Reshaping a minibinder for molybdenum cofactor guanylyltransferase

A phenylalanine on a strand of molybdenum cofactor guanylyltransferase gave this site its character. Its oily ring lay near acidic side chains, and the starting design, a 71-residue minibinder, rested both an arginine and a tyrosine against it. All structures here were computed, and every verdict on binding came from assessing those models, with no measurement involved.

The target sequence: MTALPLPPRPRIFGLILAGGLARRMGGVDKALVTFEGRPLLTHVAERLAPQVEGVLLSANGPPERFAAFGLQVLPDPLPDHPGPLAGVLAGLEDLAAEEPEVEWMVSAPVDTPRLPADLVTRLLAAGGADGPHLAHAASGGRTHPVVALWPVALRHALRAYLEAGERRVGQFLSAHAAACVPWPTEPHDPFANLNAPEDLARQTGSNSA

The starting binder: MKKRQYRDDPEPYINLIVGSLVNLSEEELREYMKDYDPEQFERIRKLTGIETLEELTEILVEKVKEAKKKR

Computed backbone of the complex, before any changes:
């Protein structure tokens, strides 16, 4: 380019957290449960993919169950791996090894099918500049700590935290002074989780009944 | 060589649909596509450059066949 370019965008990857076997929908992968005619994974990935350089999937167990989606599946790197931070660590360590120019990762759980289109822009504005370098979403007076921006450079601190036996996301974010970024809940909460069969039933029992 | 999908490629968006439809027969897939949500198609068109639903349908038919062979 012959003109002085605009400052380059920070390079960011996305990570979808499909959860462990403890994420319940009758013991089945919640990522594959249908919401409004399509898997939860499809909803989240379609909304996240345009906002990031590429998307990875954190999931344990046989990766072939997700093969048709084309997403690279990352198992947790620690064998005694309770909780979502192990999945976050898998993503950060993969990016450090395989995408050396990527500085940031945004995580989102698979059960947020209405993920907002300005997610990455707003998280990066809060956590990417001279600030705390971590940010997480909030809405309706609640925090959503697994909807978050992570610097790839934080992987060493996160690994040490997990190896010390800690696993709580909110505690880690607080210890690193993460920014809290609120979203409005009108017309609906973009981070509402689908956790129970009745949430899925509303999809089929719309007001056309 | 490992092939990772990136935002500026059309494949990430197409493959998410393939994952949603992988268990359908070709006949079922074509029937599903007849009433494909116009808002969803408009998103796909903008992200991939695929101009018509017929073009998307044929791409999906081939991709689903490929995905079934690898399972």
């Amino acid at each position: 380019m012959t003109a002085l370019p605009l400052p380059p965008r920070p390079r960011i990857f996305g990570l979808i957290l499909a959860g462990g076997l403890a994420r319940r929908m009758g013991g089945v992968d919640k990522a594959l449960v249908t919401f409004e005619g399509r898997p939860l994974l499809t909803h989240v990935a379609e909304r996240l993919a345009p906002q990031v350089e590429g998307v990875l999937l954190s999931a344990n167990g046989p990766p072939e169950r997700f093969a048709a989606f084309g997403l690279q599946v990352l198992p947790d790197p620690l064998p005694d791996h309770p909780g979502p931070l192990a999945g976050v660590l898998a993503g950060l360590e993969d990016l450090a090894a395989e995408e050396p120019e990527v500085e940031w990762m945004v995580s989102a759980p698979v059960d947020t099918p209405r993920l907002p289109a300005d997610l990455v822009t707003r998280l990066l504005a809060a956590g990417g500049a001279d600030g705390p370098h971590l940010a997480h979403a909030a809405s309706g007076g609640r925090t959503h700590p697994v909807v978050a921006l992570w610097p790839v450079a934080l992987r060493h601190a996160l690994r040490a935290y997990l190896e010390a036996g800690e696993r709580r996301v909110g505690q880690f974010l607080s210890a690193h002074a993460a920014a809290c970024v609120p979203w409005p809940t009108e017309p609906h909460d973009p981070f509402a989780n689908l956790n129970a069969p009745e949430d899925l039933a509303r999809q089929t029992g719309s007001n056309s009944a | 060589m490992k092939k990772r999908q990136y935002r500026d490629d059309p494949e990430p968006y197409i493959n998410l649909i393939v994952g949603s439809l992988v268990n359908l027969s070709e006949e079922e897939l074509r029937e599903y596509m007849k009433d494909y949500d116009p808002e969803q198609f408009e998103r796909i068109r903008k992200l991939t450059g695929i101009e018509t639903l017929e073009e998307l349908t044929e791409i999906l038919v081939e991709k689903v066949k490929e995905a079934k062979k690898k399972r």

That phenylalanine was the target's F13. From the binder's N-terminal loop, R4 packed on it and formed salt bridges with the target's D94 and E99, while Y6 packed on it and hydrogen-bonded to E99. The binder's first helix laid L16 against the target's A45, E46 and L71. Each mutant was compared with the parent sequence, meaning the best design up to that point, and all mutations were in the binder.

The first mutant was N15→T + I17→L + L21→F, all in the first helix. N15 had grazed the target's A68, F69 and G70, while I17 and L21 had no lasting contact. It ranked lower than the parent sequence. T15 hydrogen-bonded to the backbone of target F69 and L17 brushed R38 and E46, but the binder's Q5 lost its hydrogen bond to G70. The contacts did not reveal which mutation was responsible.

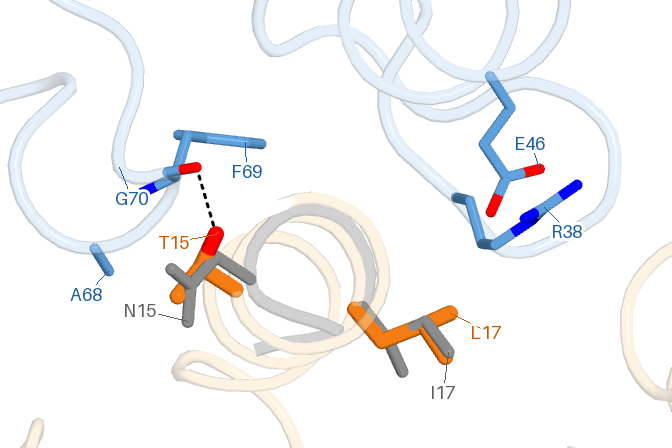
N15→T and I17→L near target R38, E46, A68, F69 and G70, with old side chains in gray, new ones in orange and target residues in blue. Dashes in these pictures mark polar contacts in a single prediction; a bond that most other predictions lack is treated as absent in the text.

Next came N15→T + Q40→M + R43→Y. Besides N15 at the target's A68–G70 stretch, this altered the third helix, where Q40 had just reached target R38 and R43 had no regular partner. The predicted effect was strongly negative. The binder could no longer be placed reliably, leaving no new contacts to interpret.

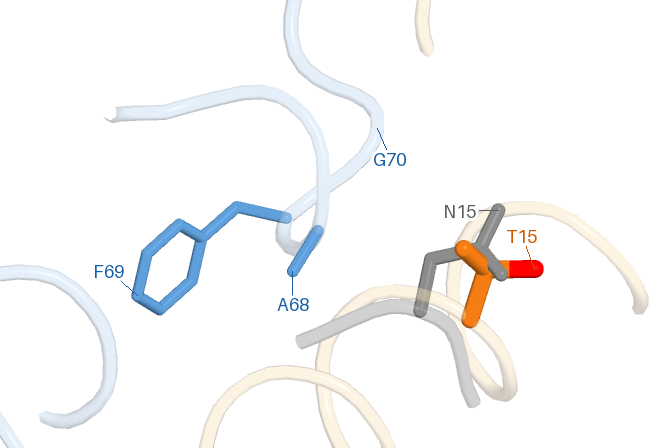
N15→T beside target A68, F69 and G70.

N15→T was then tested alone, changing only that light touch on the target's A68, F69 and G70. This mutant ranked far lower and also lacked a dependable pose. Threonine branches close to the backbone and tends to suit helices poorly, which may have mattered here. The milder loss in the first mutant suggested that I17→L and L21→F had partly compensated.

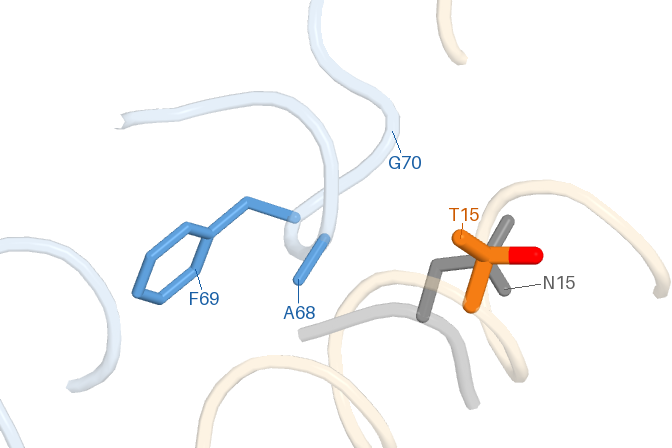
The single mutation N15→T, with target A68, F69 and G70.

R7→I + L16→R + V22→I followed. R7 had packed along the target's P50, V52 and E53, making a salt bridge and a backbone hydrogen bond with E53. L16 had lain on A45, E46 and L71, and V22 on A68. The result was a much poorer predicted binder, with no settled position on the target. Putting a charge on L16's largely hydrophobic patch was a plausible cause, though it was not tested separately.

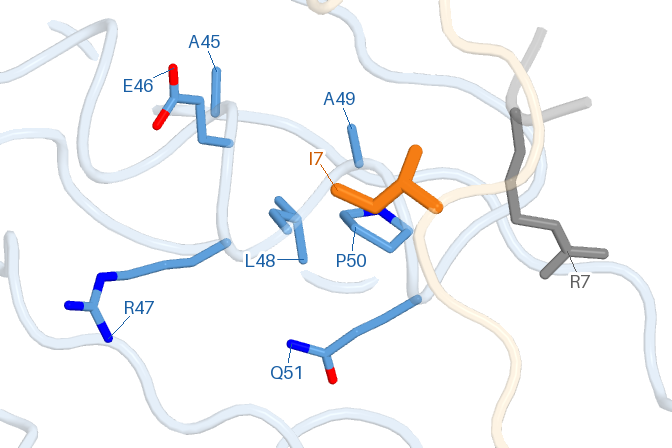
R7→I near target A49, P50 and Q51, with the mutant laid onto the parent's pose.

The pair Q40→M + R43→Y replaced the glutamine that skimmed target R38 and the arginine that had no stable contact. It ranked far lower, and the model offered no trustworthy arrangement of the complex. The second mutant's loss therefore need not have come from T15 alone. Removing polar side chains from the third helix may have unsettled it, but the sparse original contacts explained little.

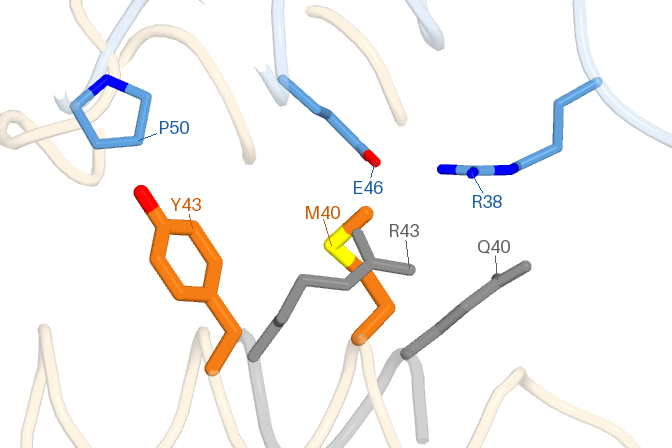
Q40→M and R43→Y with target R38, E46 and P50, the mutant superimposed on the parent's pose.

P12→F changed a proline in the first helix that had made no lasting contact with the target. The predicted effect was positive, and this became the parent sequence. F12 packed on the target's A49, V55 and L71, while the binder's R7 gained contact with A49 and a hydrogen bond to the backbone of V52. The ring probably covered a hydrophobic patch that proline had left unused, outweighing the loss of Q5's contacts with target G70.

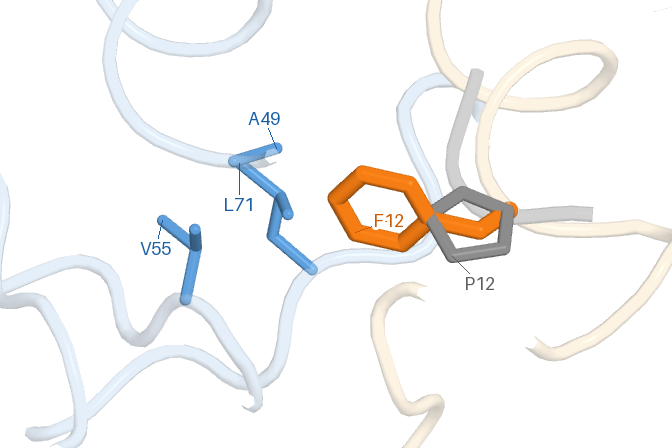
P12→F with target A49, V55 and L71.

In this parent, R43 packed on the target's P50, and the next mutant was R43→M. It was a poorer predicted binder. Methionine only brushed P50, and the binder's S20 lost contact with target P39. Arginine's long side chain seemed to suit this spot better than a shorter, uncharged one.

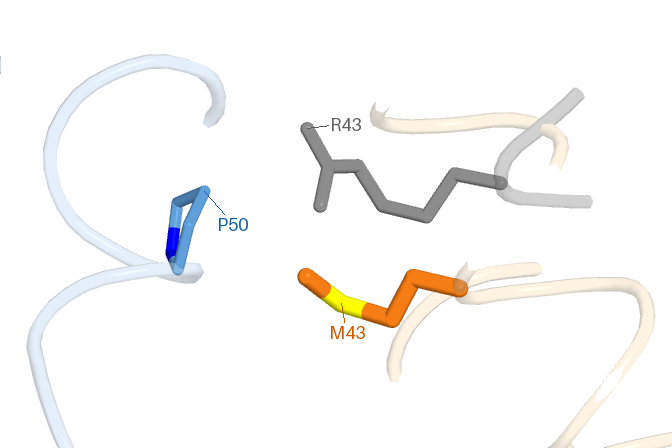
R43→M beside target P50.

Y6→F + F12→K altered the tyrosine that touched the target's F13 and E99, along with the ring on A49, V55 and L71. The mutant ranked far lower, and no convincing pose emerged. Phenylalanine lacks the hydroxyl available for bonding to E99, and lysine would bring a charge to a greasy patch. Either could have been costly.

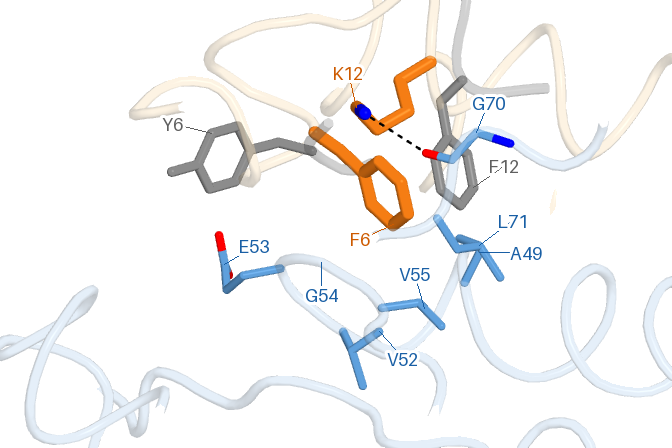
Y6→F and F12→K, with target residues including A49, E53, V55 and L71.

Then came R7→Y + Q40→N + R43→M. R7 had run along the target's A49, P50, V52 and E53, Q40 now packed on E46, and R43 rested on P50. The predicted effect was strongly negative. Y7 kept the backbone hydrogen bond with E53 but lost the one to V52, N40 only grazed R38 and E46, and M43 had no consistent contact. The interface appeared to loosen in several places at once.

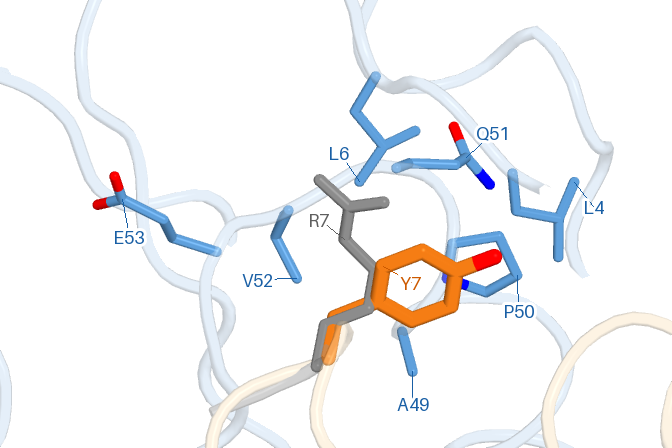
R7→Y near target A49, P50, V52 and E53.

R4→L + F12→L + R43→M replaced the arginine that touched the target's F13, L56, Q72, D94 and E99, the ring on A49, V55 and L71, and the arginine on P50. This was a much poorer predicted binder, and its placement was uncertain. Leucine cannot make R4's salt bridges and would cover less surface than F12. With the already unfavorable R43→M included, the blame could not be divided.

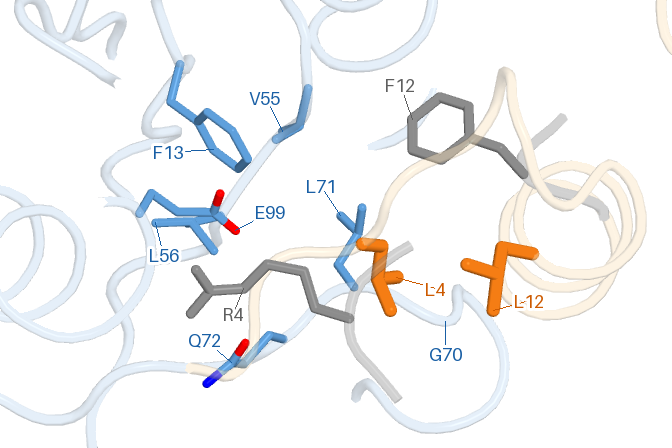
R4→L and F12→L near target F13, V55, L56, L71 and E99, with the mutant laid onto the parent's pose.

R7→Y on its own changed just the residue lying along the target's A49, P50, V52 and E53. It ranked far lower. Tyrosine kept the packing and the backbone bond with E53 but lost the hydrogen bond to V52. Farther away, the binder's Y13 came off target A49 and its Y32 came off R38. A bulky, rigid ring here may have shifted the rest of the binder.

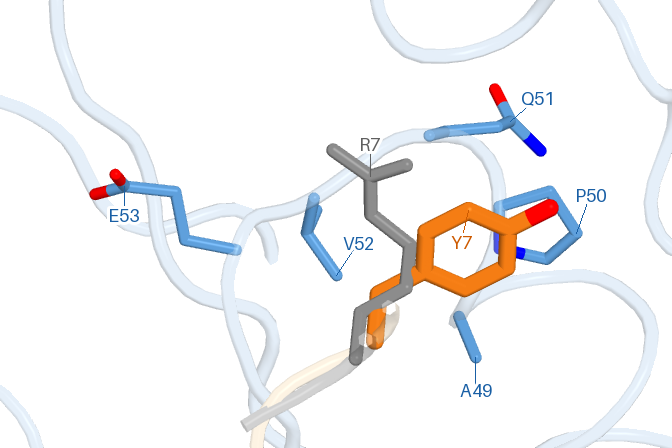
R7→Y with the target's A49–E53 stretch.

L24→A + Q40→M combined a loop position that had no regular target contact with the glutamine on target E46. The mutant ranked higher and became the parent sequence. A24 stayed clear of the target and M40 packed on E46 as glutamine had, so the contacts did not explain the gain. Neither mutation could be credited alone, but methionine at 40 was evidently acceptable in this background.

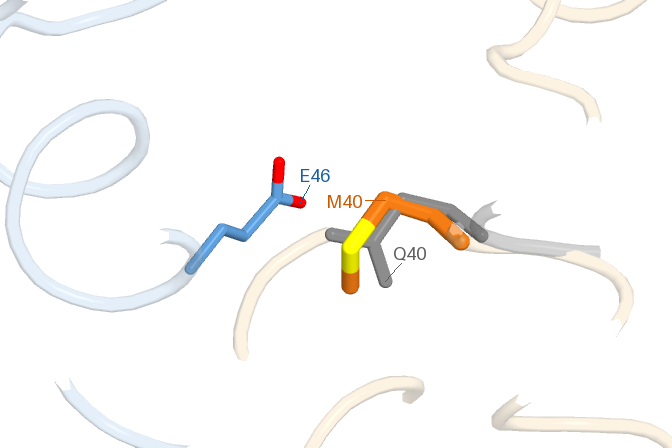
Q40→M beside target E46.

The next mutant was R4→L + Y6→H + Y32→W. R4 and Y6 had shared the target's F13 and E99, with R4 also pairing with D94, and Y32 in the second helix had packed on R38. The predicted effect was strongly negative. L4 still packed on F13, L56 and Q72, but the salt bridges were gone. H6 left F13 and E99 for the backbone of E53, while W32 stayed on R38 and added a hydrogen bond to the backbone of G37. Losing the polar grip around F13 seemed the likeliest cause.

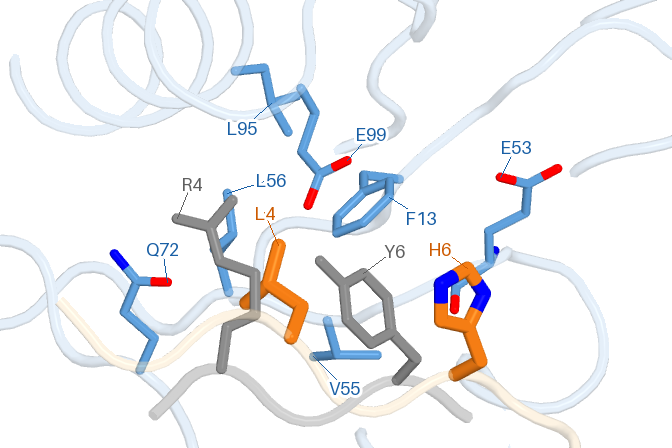
R4→L and Y6→H with target residues including F13, E53, L56, Q72 and E99.

R43→Y revisited the arginine on the target's P50. It ranked lower, although Y43 still packed on that proline. Since methionine had also fallen short, arginine's charge or flexibility may have mattered beyond simple contact. The M40 and Y43 pairing did retain a pose this time, perhaps helped by F12.

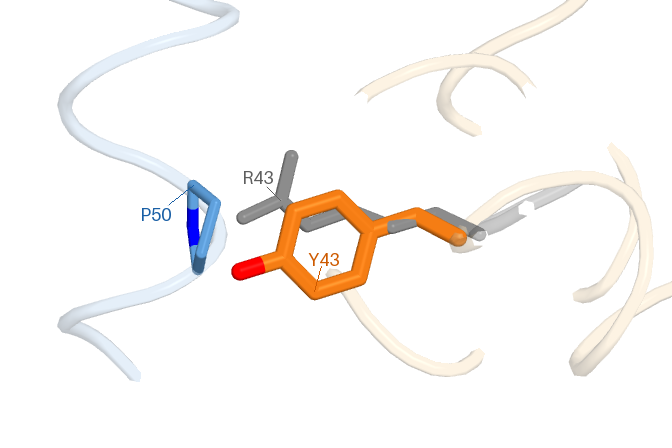
R43→Y beside target P50.

K2→R exchanged one positive side chain for another near the N-terminus, where lysine had no persistent target contact. The predicted effect was neutral, and the parent sequence was kept. Arginine found no partner either, as might be expected outside the interface.

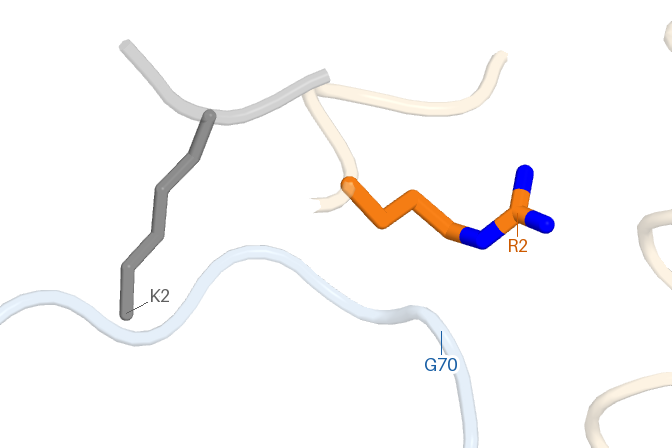
K2→R with target G70, the parent binder laid onto the mutant's pose.

R7→A + I17→L + L21→F came next. R7 had packed on the target's A49, V52 and E53 and hydrogen-bonded to the backbones of P50, V52 and E53, while I17 and L21 had no steady partners. This was a better predicted binder, and all three mutations were carried forward. A7 retained packing on A49 and E53 and the backbone bond with E53, which needs no particular side chain. L17 brushed target E46 and F21 brushed G37. The binder's Y32 also gained packing on G37, and its Y36 a hydrogen bond to E46. The binder may have settled more snugly, though no single mutation could take the credit.

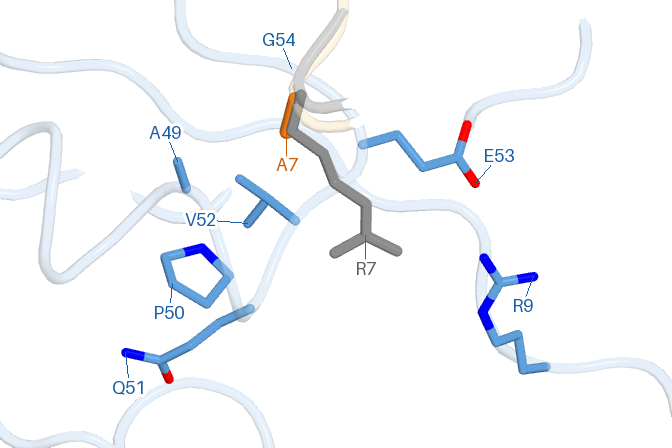
R7→A with target R9 and the A49–G54 stretch.

Y13→K replaced a tyrosine in the binder's first helix that packed on the target's E46 and A49. The predicted effect was negative. Lysine formed no lasting contact despite the nearby glutamate, and both the Y36 bond to E46 and the packing of R43 on P50 disappeared. The ring had probably supplied a flat surface that also steadied neighboring contacts.

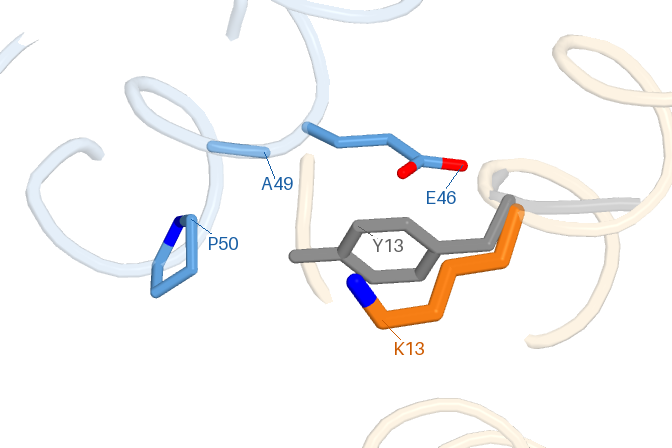
Y13→K near target E46, A49 and P50.

R4→K + G19→M changed the arginine that touched target F13 and paired with D94 and E99, plus the glycine whose backbone hydrogen-bonded to A68. It ranked far lower. K4 kept the D94 salt bridge and added contacts with L56 and Q72, but lost the bridge to E99. M19 packed on A68 and F69 without the backbone bond. The binder's L16, S20 and Y32 lost their packing on L71, P39 and G37 respectively. Methionine may have wedged the helix away, or lysine may have anchored the loop less well.

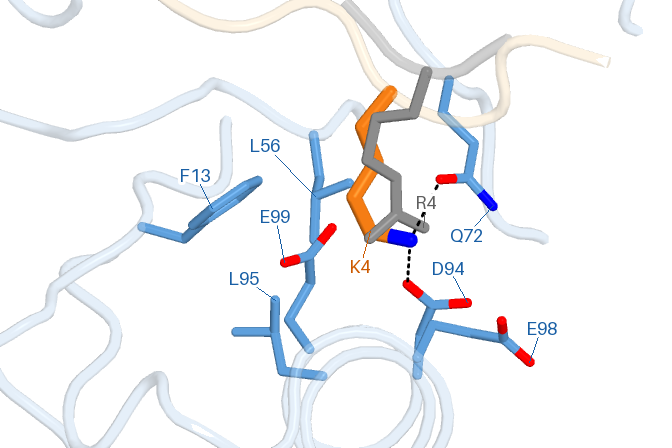
R4→K with target residues including F13, L56, Q72, D94 and E99.

The best design overall carried R7→A + P12→F + I17→L + L21→F + L24→A + Q40→M. It ranked far higher than the starting binder, and its interface was predicted with confidence.

Its sequence: MKKRQYADDPEFYINLLVGSFVNASEEELREYMKDYDPEMFERIRKLTGIETLEELTEILVEKVKEAKKKR

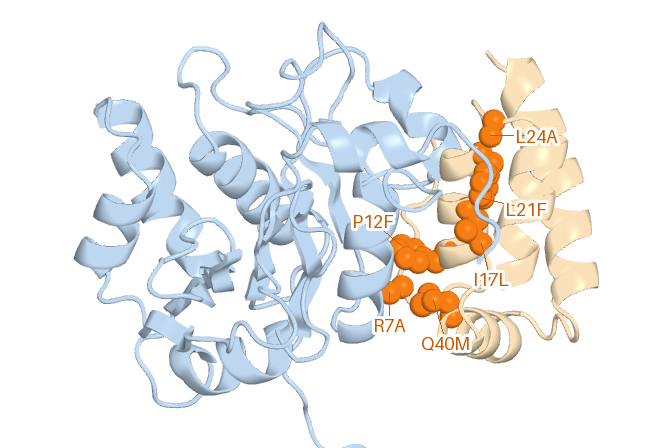
The final complex, with the target in pale blue, the binder in pale orange and the side chains that differ from the start as orange spheres.

The predictions favored a binder that covered the target's hydrophobic patches while keeping its polar anchors. The clearest evidence was for phenylalanine at binder position 12, on the target's A49, V55 and L71, and tyrosine at 13, on E46 and A49. The best design also kept L16 on A45, E46 and L71, the backbone of G19 against A68, and R4 and Y6 around F13 and its acidic neighbors, though these were only ever changed in combination. Position 7 bonded to target E53 through its backbone and accommodated alanine, while arginine was preferred at 43, on P50. Around the target's G37–E46 stretch, S20, Y32, Y36 and M40 completed the interface.

The models argued against tyrosine at binder position 7, threonine at 15, lysine at 13, and methionine or tyrosine at 43. More tentatively, they disfavored charges at 12 or 16, a bulky residue at 19, and any substitution that gave up R4's salt bridges to the target's D94 and E99.